Researcher: The target is a HicB family antitoxin of a type II toxin-antitoxin system from Actinomycetes, possibly a single domain: MAQKHVLTAVLTPDLDGGYVAQVAELPGAISQGETVEEALVNVREAAELYLEDATAEELAALDAHPVTAAVQVSVG

The starting design is an 80-residue minibinder: SLREVLKELASQGTSGWGIAELLLFLYEHPHSIEAFEREVKNFGKKKLDEKTRQLVIEVLRYLAEENELFKKFIKIWESQ

In silico complex, binder last:
């Protein structure tokens, strides 16, 4: 049975439809989908592929989950 | 230059940004290029506007000069 890890997916909608998903803990785990559900399935596959070569140290680091927050910015 | 084209691609909305991020990751981690082919093809499923598509192809041409393994991805966007 494979180890289970809960990671943080960030989904960004595209203006012409669909989403790009990236796992915050795994920068190379990035994918796209036409729906949120599809993007999540695809980014899970990318994350699992990313982790196939992970060391024990890298896997242990996944327990340090990122904090997400909104920040307001101004531009000209 | 590769830097200039990547920057322009990343500015082409969410899909442009996502493709630029994946390709940069693979450039920095060349041992992952073959393993991630399905993820690159998945990005190719979304039809891009002509400017963004050409930028992806141009980035890939620069990357293929540095690592020939990128060459096979060019046809993904040429065939859109």
């Amino acid at each position: 049975m494979a180890q289970k890890h809960v990671l943080t997916a960030v989904l960004t909608p595209d203006l012409d439809g669909g989403y790009v998903a990236q796992v915050a803990e795994l920068p190379g785990a990035i994918s796209q989908g036409e729906t949120v559900e599809e993007a999540l399935v695809n980014v899970r596959e990318a994350a699992e592929l990313y982790l196939e070569d992970a060391t024990a140290e890298e896997l242990a680091a996944l327990d340090a989950h990122p904090v997400t927050a909104a920040v307001q910015v101004s531009v000209g | 230059s590769l830097r200039e084209v990547l920057k322009e691609l990343a500015s082409q909305g969410t899909s442009g940004w996502g493709i630029a991020e994946l390709l940069l990751f693979l450039y920095e981690h060349p041992h992952s290029i073959e393993a991630f082919e399905r993820e690159v093809k998945n990005f190719g499923k979304k039809k891009l506007d002509e400017k963004t598509r050409q930028l992806v192809i141009e980035v890939l041409r620069y990357l293929a000069e540095e690592n020939e393994l990128f060459k096979k991805f060019i046809k993904i966007w040429e065939s859109q």

Where do they meet?

Modeller: The binder's second and third helices, and the loop that follows, lie against the target's strands and a neighbouring helix. The target offers nonpolar surface at Val20 and Ile30 on the strands and at Ala46, Leu49 and Tyr50 on the helix, with acidic Asp14 and Glu45 nearby. Every structure, gain and loss described here is a computational estimate, not a measurement.

Researcher: How does the variant with p.Leu22Tyr and p.Phe25Ser, both in the binder's second helix, fare?

Modeller: It scores below the starting design, which remains the running best. Binder Leu22 rests on target Ile30, and binder Phe25 on target Gly28 and Tyr50. The variant cannot be placed reliably, so its contacts are unknown. Both substitutions add polarity to a nonpolar face, but their effects cannot be separated.

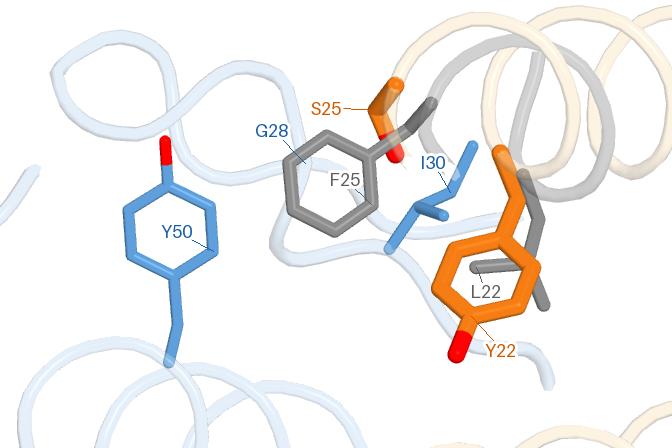
The substitutions p.Leu22Tyr and p.Phe25Ser, with old side chains in gray, new ones in orange, and target Gly28, Ile30 and Tyr50 in blue. The close-ups each come from a single predicted structure, whose polar contacts are dashed; only those that persist from model to model count as bonds in the text.

Researcher: What about p.Glu21Ile in the same helix?

Modeller: It is predicted to be damaging. Binder Glu21 only grazes target Gln22 and Ile30, and the isoleucine variant has no dependable placement. Such light contacts do not explain the loss.

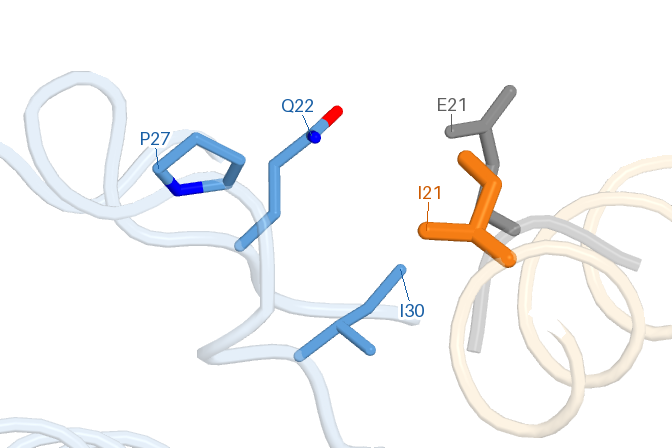
The substitution p.Glu21Ile beside target Gln22, Pro27 and Ile30.

Researcher: And p.Thr14Tyr, near the start of that helix?

Modeller: The variant is expected to be a weaker binder. Binder Thr14 nestles among target Thr12, Pro13, Asp14 and Val20, and hydrogen bonds to the Pro13 backbone. With tyrosine, the binding arrangement is uncertain. Its hydroxyl sits much farther from the main chain and probably cannot reproduce that bond.

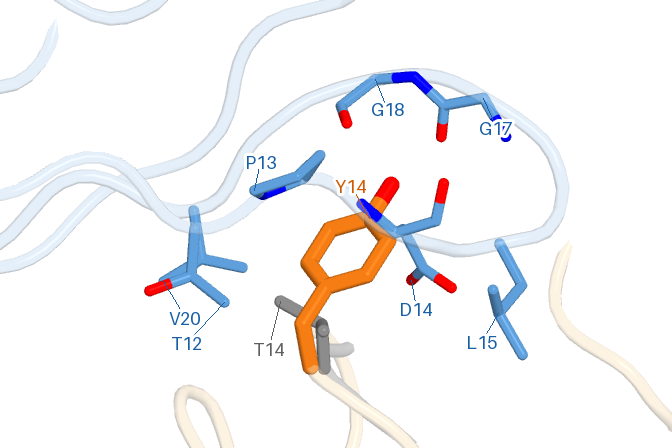
The p.Thr14Tyr variant laid onto the earlier design's pose, near target Thr12, Pro13, Asp14 and Val20.

Researcher: What does p.Lys46Arg do in the loop after the third helix?

Modeller: The modelled interface deteriorates. Binder Lys46 lies against target Asp14, forms a salt bridge with it and hydrogen bonds to the backbone of target Gly17. Arginine keeps the positive charge, yet no convincing complex emerges, which suggests that the shape of the charged group also matters.

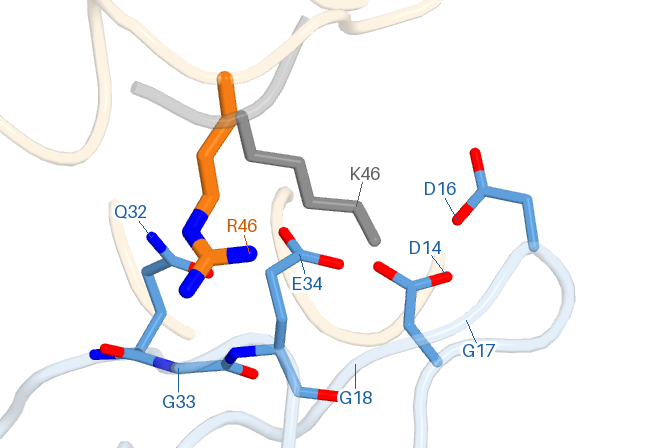
The p.Lys46Arg variant superimposed on the earlier design's pose, near target Asp14, Asp16, Gly17 and Glu34.

Researcher: How about p.Gly18Phe in the second helix?

Modeller: This variant is predicted to bind more weakly. Binder Gly18 just brushes target Val20 and Ile30. The variant's position is unresolved, but a ring here could hold the helix away from the target's strands.

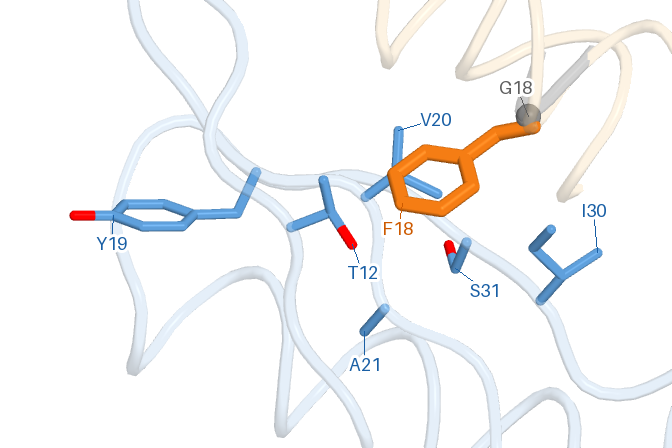
The p.Gly18Phe variant laid onto the earlier design's pose, with target residues including Val20 and Ile30.

Researcher: What happens with p.Phe36Tyr and p.Phe43Leu together in the third helix?

Modeller: The pair scores below the running best. Binder Phe36 leans on target Leu49 and Tyr50, while binder Phe43 covers target Val20, Ile30, Ser31 and Gln32. The variant has no trustworthy fit. Leucine may cover the strands less well than a ring, although neither substitution can be blamed individually.

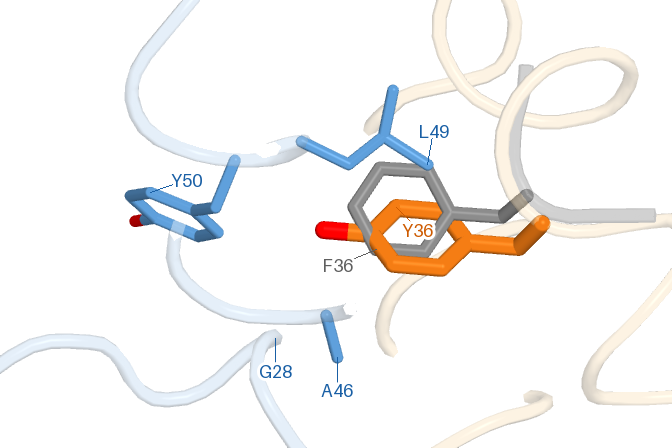
The p.Phe36Tyr substitution, with the variant laid onto the earlier design's pose, near target Gly28, Ala46, Leu49 and Tyr50.

Researcher: Back in the loop, what about p.Lys46Asn?

Modeller: It is predicted to be damaging, and the complex becomes poorly defined. Asparagine can hydrogen bond, but it is short and neutral, so it cannot replace the salt bridge to target Asp14 and may not reach target Gly17.

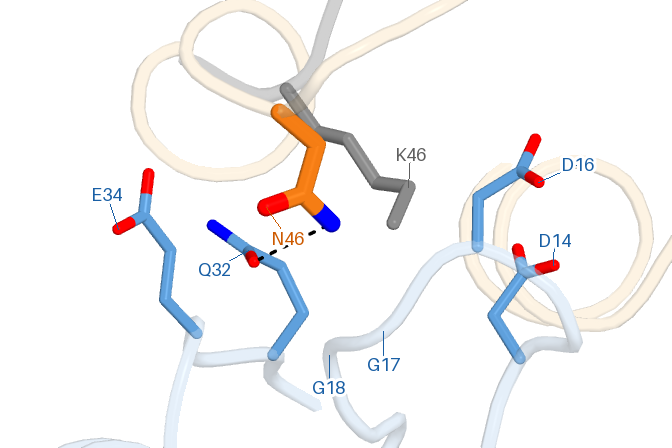
The substitution p.Lys46Asn beside target Asp14, Asp16, Gly17 and Glu34.

Researcher: And p.Lys46Leu?

Modeller: That also scores below the running best, with no settled placement. A leucine side chain supplies neither lysine's salt bridge nor its hydrogen bond. Together with arginine and asparagine, it suggests a preference for lysine's combination of reach, charge and compact tip.

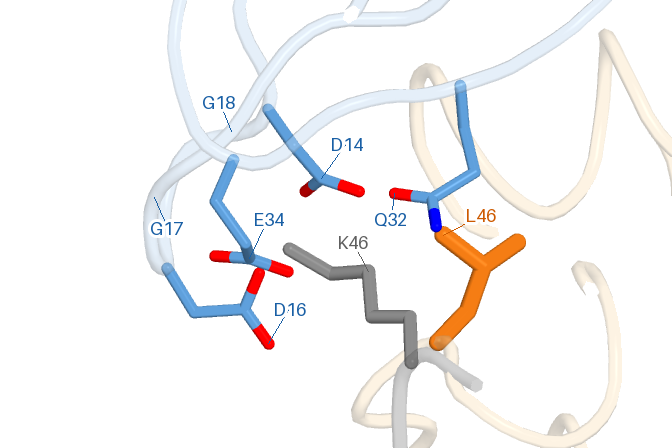
The p.Lys46Leu variant superimposed on the earlier design's pose, near target Asp14, Asp16, Gly17 and Glu34.

Researcher: How does p.Thr14Lys compare?

Modeller: The modelled interface deteriorates, leaving the binder's position in doubt. A positive charge near target Asp14 might seem attractive, but lysine, like tyrosine, probably gives up threonine's close fit and its bond to the backbone of target Pro13.

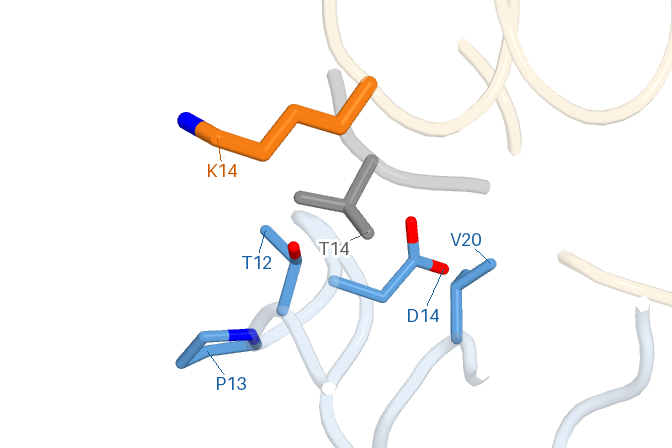
The substitution p.Thr14Lys among target Thr12, Pro13, Asp14 and Val20.

Researcher: What about p.Ser15His in the second helix with p.Glu39Trp in the third?

Modeller: The combination is expected to be a weaker binder. Binder Ser15 hydrogen bonds to target Asp14 through both backbone and side chain. Binder Glu39 touches target Ala46, close to the like charge of target Glu45. The variant cannot be positioned with confidence. Either bulky replacement might fit poorly enough to outweigh any relief from that repulsion.

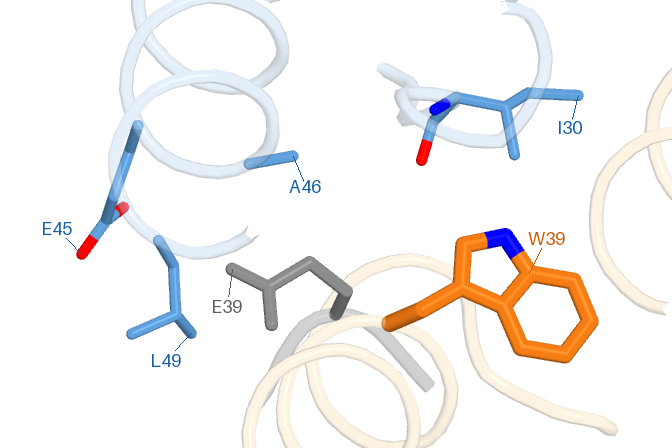
The substitution p.Glu39Trp beside target Ile30, Glu45, Ala46 and Leu49.

Researcher: What is the effect of p.Phe36Asp?

Modeller: It is predicted to weaken binding, and no reliable arrangement emerges. Aspartate removes the ring that meets target Leu49 and Tyr50, and its charge is probably costly to bury there. The starting design is still the running best.

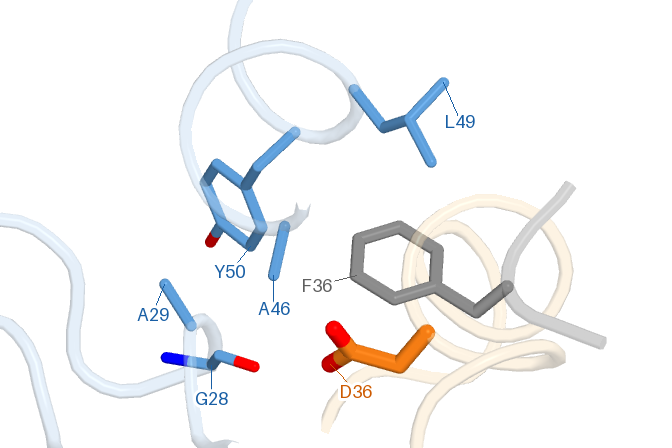
The substitution p.Phe36Asp beside target Gly28, Ala46, Leu49 and Tyr50.

Researcher: What about p.Ser15Met with p.Phe36Tyr?

Modeller: This variant scores far above the starting design and becomes the running best, so both substitutions carry forward. Binder Met15 loses serine's side-chain hydrogen bond but keeps the backbone bond to target Asp14, and now lies across target Asp14, Tyr19, Val20 and Gln32. Binder Tyr36 rests on target Leu49, and binder Lys46 gains a salt bridge to target Glu34. Methionine's long, flexible nonpolar chain plausibly covers surface that serine cannot reach, but neither substitution appears alone, so the credit belongs to the pair.

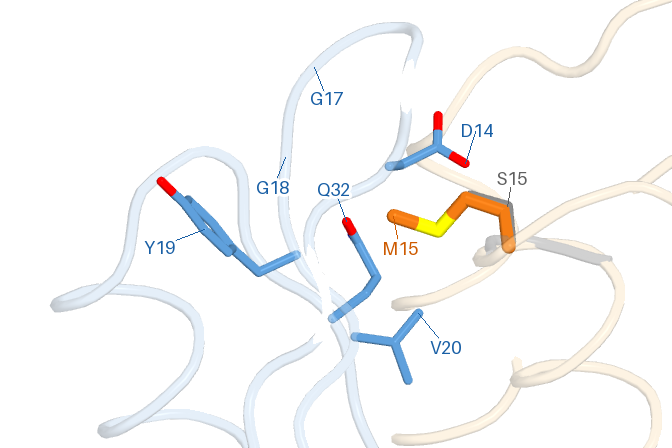
The substitution p.Ser15Met among target Asp14, Tyr19, Val20 and Gln32.

Researcher: On that background, what does p.Ser32Lys do early in the third helix?

Modeller: The modelled interface improves, and the substitution joins the running best. Binder Ser32 has no persistent contact with the target. Lysine forms a salt bridge with target Asp53 and a hydrogen bond to the backbone of target Tyr50. Its length and charge appear to extend the interface to this acidic edge.

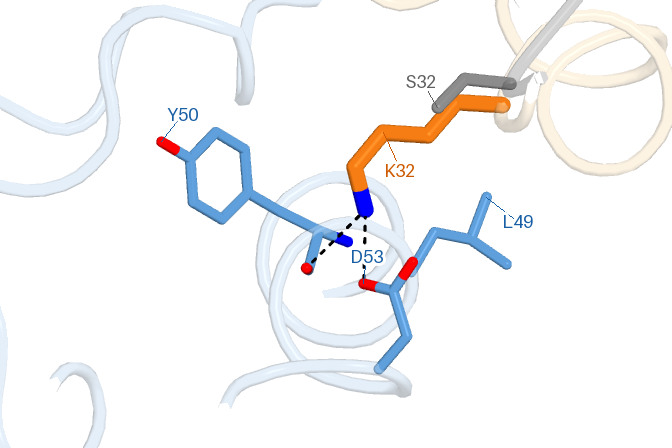
The substitution p.Ser32Lys beside target Leu49, Tyr50 and Asp53.

Researcher: And p.Gly18Ile in the second helix?

Modeller: It is predicted to be severely damaging and is not kept. Where glycine skims target Val20 and Ile30, isoleucine leaves no credible placement. As with phenylalanine, lack of room is the likely cause: light contact from a glycine need not mean there is a cavity to fill.

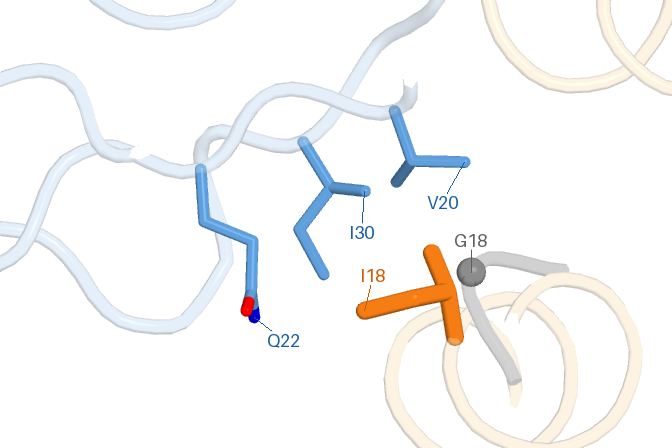
The substitution p.Gly18Ile beside target Val20, Gln22 and Ile30.

Researcher: How does p.Glu39Val fare in the third helix?

Modeller: The variant is predicted to bind more tightly and becomes the running best. Valine keeps the contact with target Ala46 while removing the negative charge near target Glu45, which probably relieves repulsion without adding bulk. Nearby, binder Lys32 now presses against target Tyr50, and binder Tyr36 trades a hydrogen bond to the backbone of target Tyr50 for one to that of target Gly28.

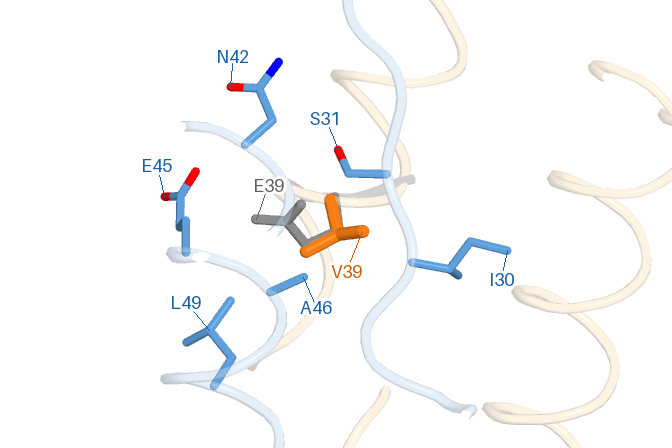
The substitution p.Glu39Val beside target Ile30, Glu45, Ala46 and Leu49.

Researcher: What about p.Tyr36Gln in the same helix?

Modeller: It scores below the running best, so tyrosine stays. Binder Tyr36 sits against target Gly28, Leu49 and Tyr50 and hydrogen bonds to the backbones of target Gly28 and Ala46. Glutamine makes only glancing contact with these residues. Binder Trp17 and Leu22 also lose their packing against target Ile30, as does binder Lys32 against target Tyr50, suggesting that the ring helps seat both helices.

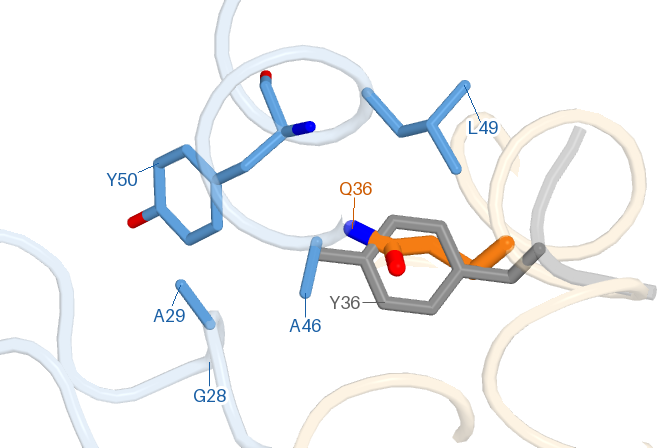
The substitution p.Tyr36Gln beside target Gly28, Ala46, Leu49 and Tyr50.

Researcher: Which design ranks best overall?

Modeller: The one carrying p.Ser15Met, p.Ser32Lys, p.Phe36Tyr and p.Glu39Val. It scores far above the start, and its interface is predicted with confidence. Its sequence is: SLREVLKELASQGTMGWGIAELLLFLYEHPHKIEAYERVVKNFGKKKLDEKTRQLVIEVLRYLAEENELFKKFIKIWESQ

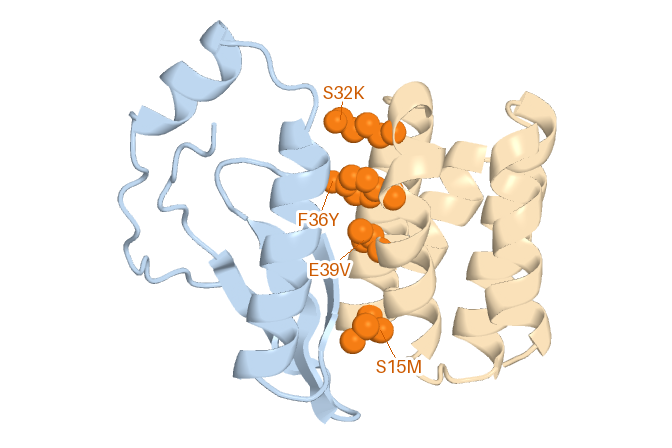
The whole final complex, with the target in pale blue, the binder in pale orange and the side chains that differ from the start as orange spheres.

Researcher: What does this target want from a binder?

Modeller: The predictions favor a nonpolar centre with precisely placed polar groups around it. On the strand side, binder Met15, Trp17, Leu22 and Phe43 cover the patch around target Val20 and Ile30, while the small hydroxyl-bearing binder Thr14 bonds to the backbone of target Pro13. Toward the target's helix, they favor aromatic rings at binder positions 25 and 36 and a compact, uncharged valine at 39. The evidence for binder positions 15, 22, 25 and 43 comes only from contacts and paired substitutions.

At the edges, the predictions favor lysines. In the final model, binder Lys32 pairs with target Asp53, while binder Lys46 pairs with target Glu34 and bonds to the backbones of target Asp16 and Gly17. Binder His31, Arg38 and Asn42 add polar contacts with target Asp53, Glu45 and Ser31 respectively, though no variant probes them.

On the binder, the predictions argue against bulk at Gly18, long side chains at Thr14, isoleucine at Glu21, an acidic residue at 39, trading the ring at 36 for aspartate or glutamine, and replacing Lys46, even with arginine.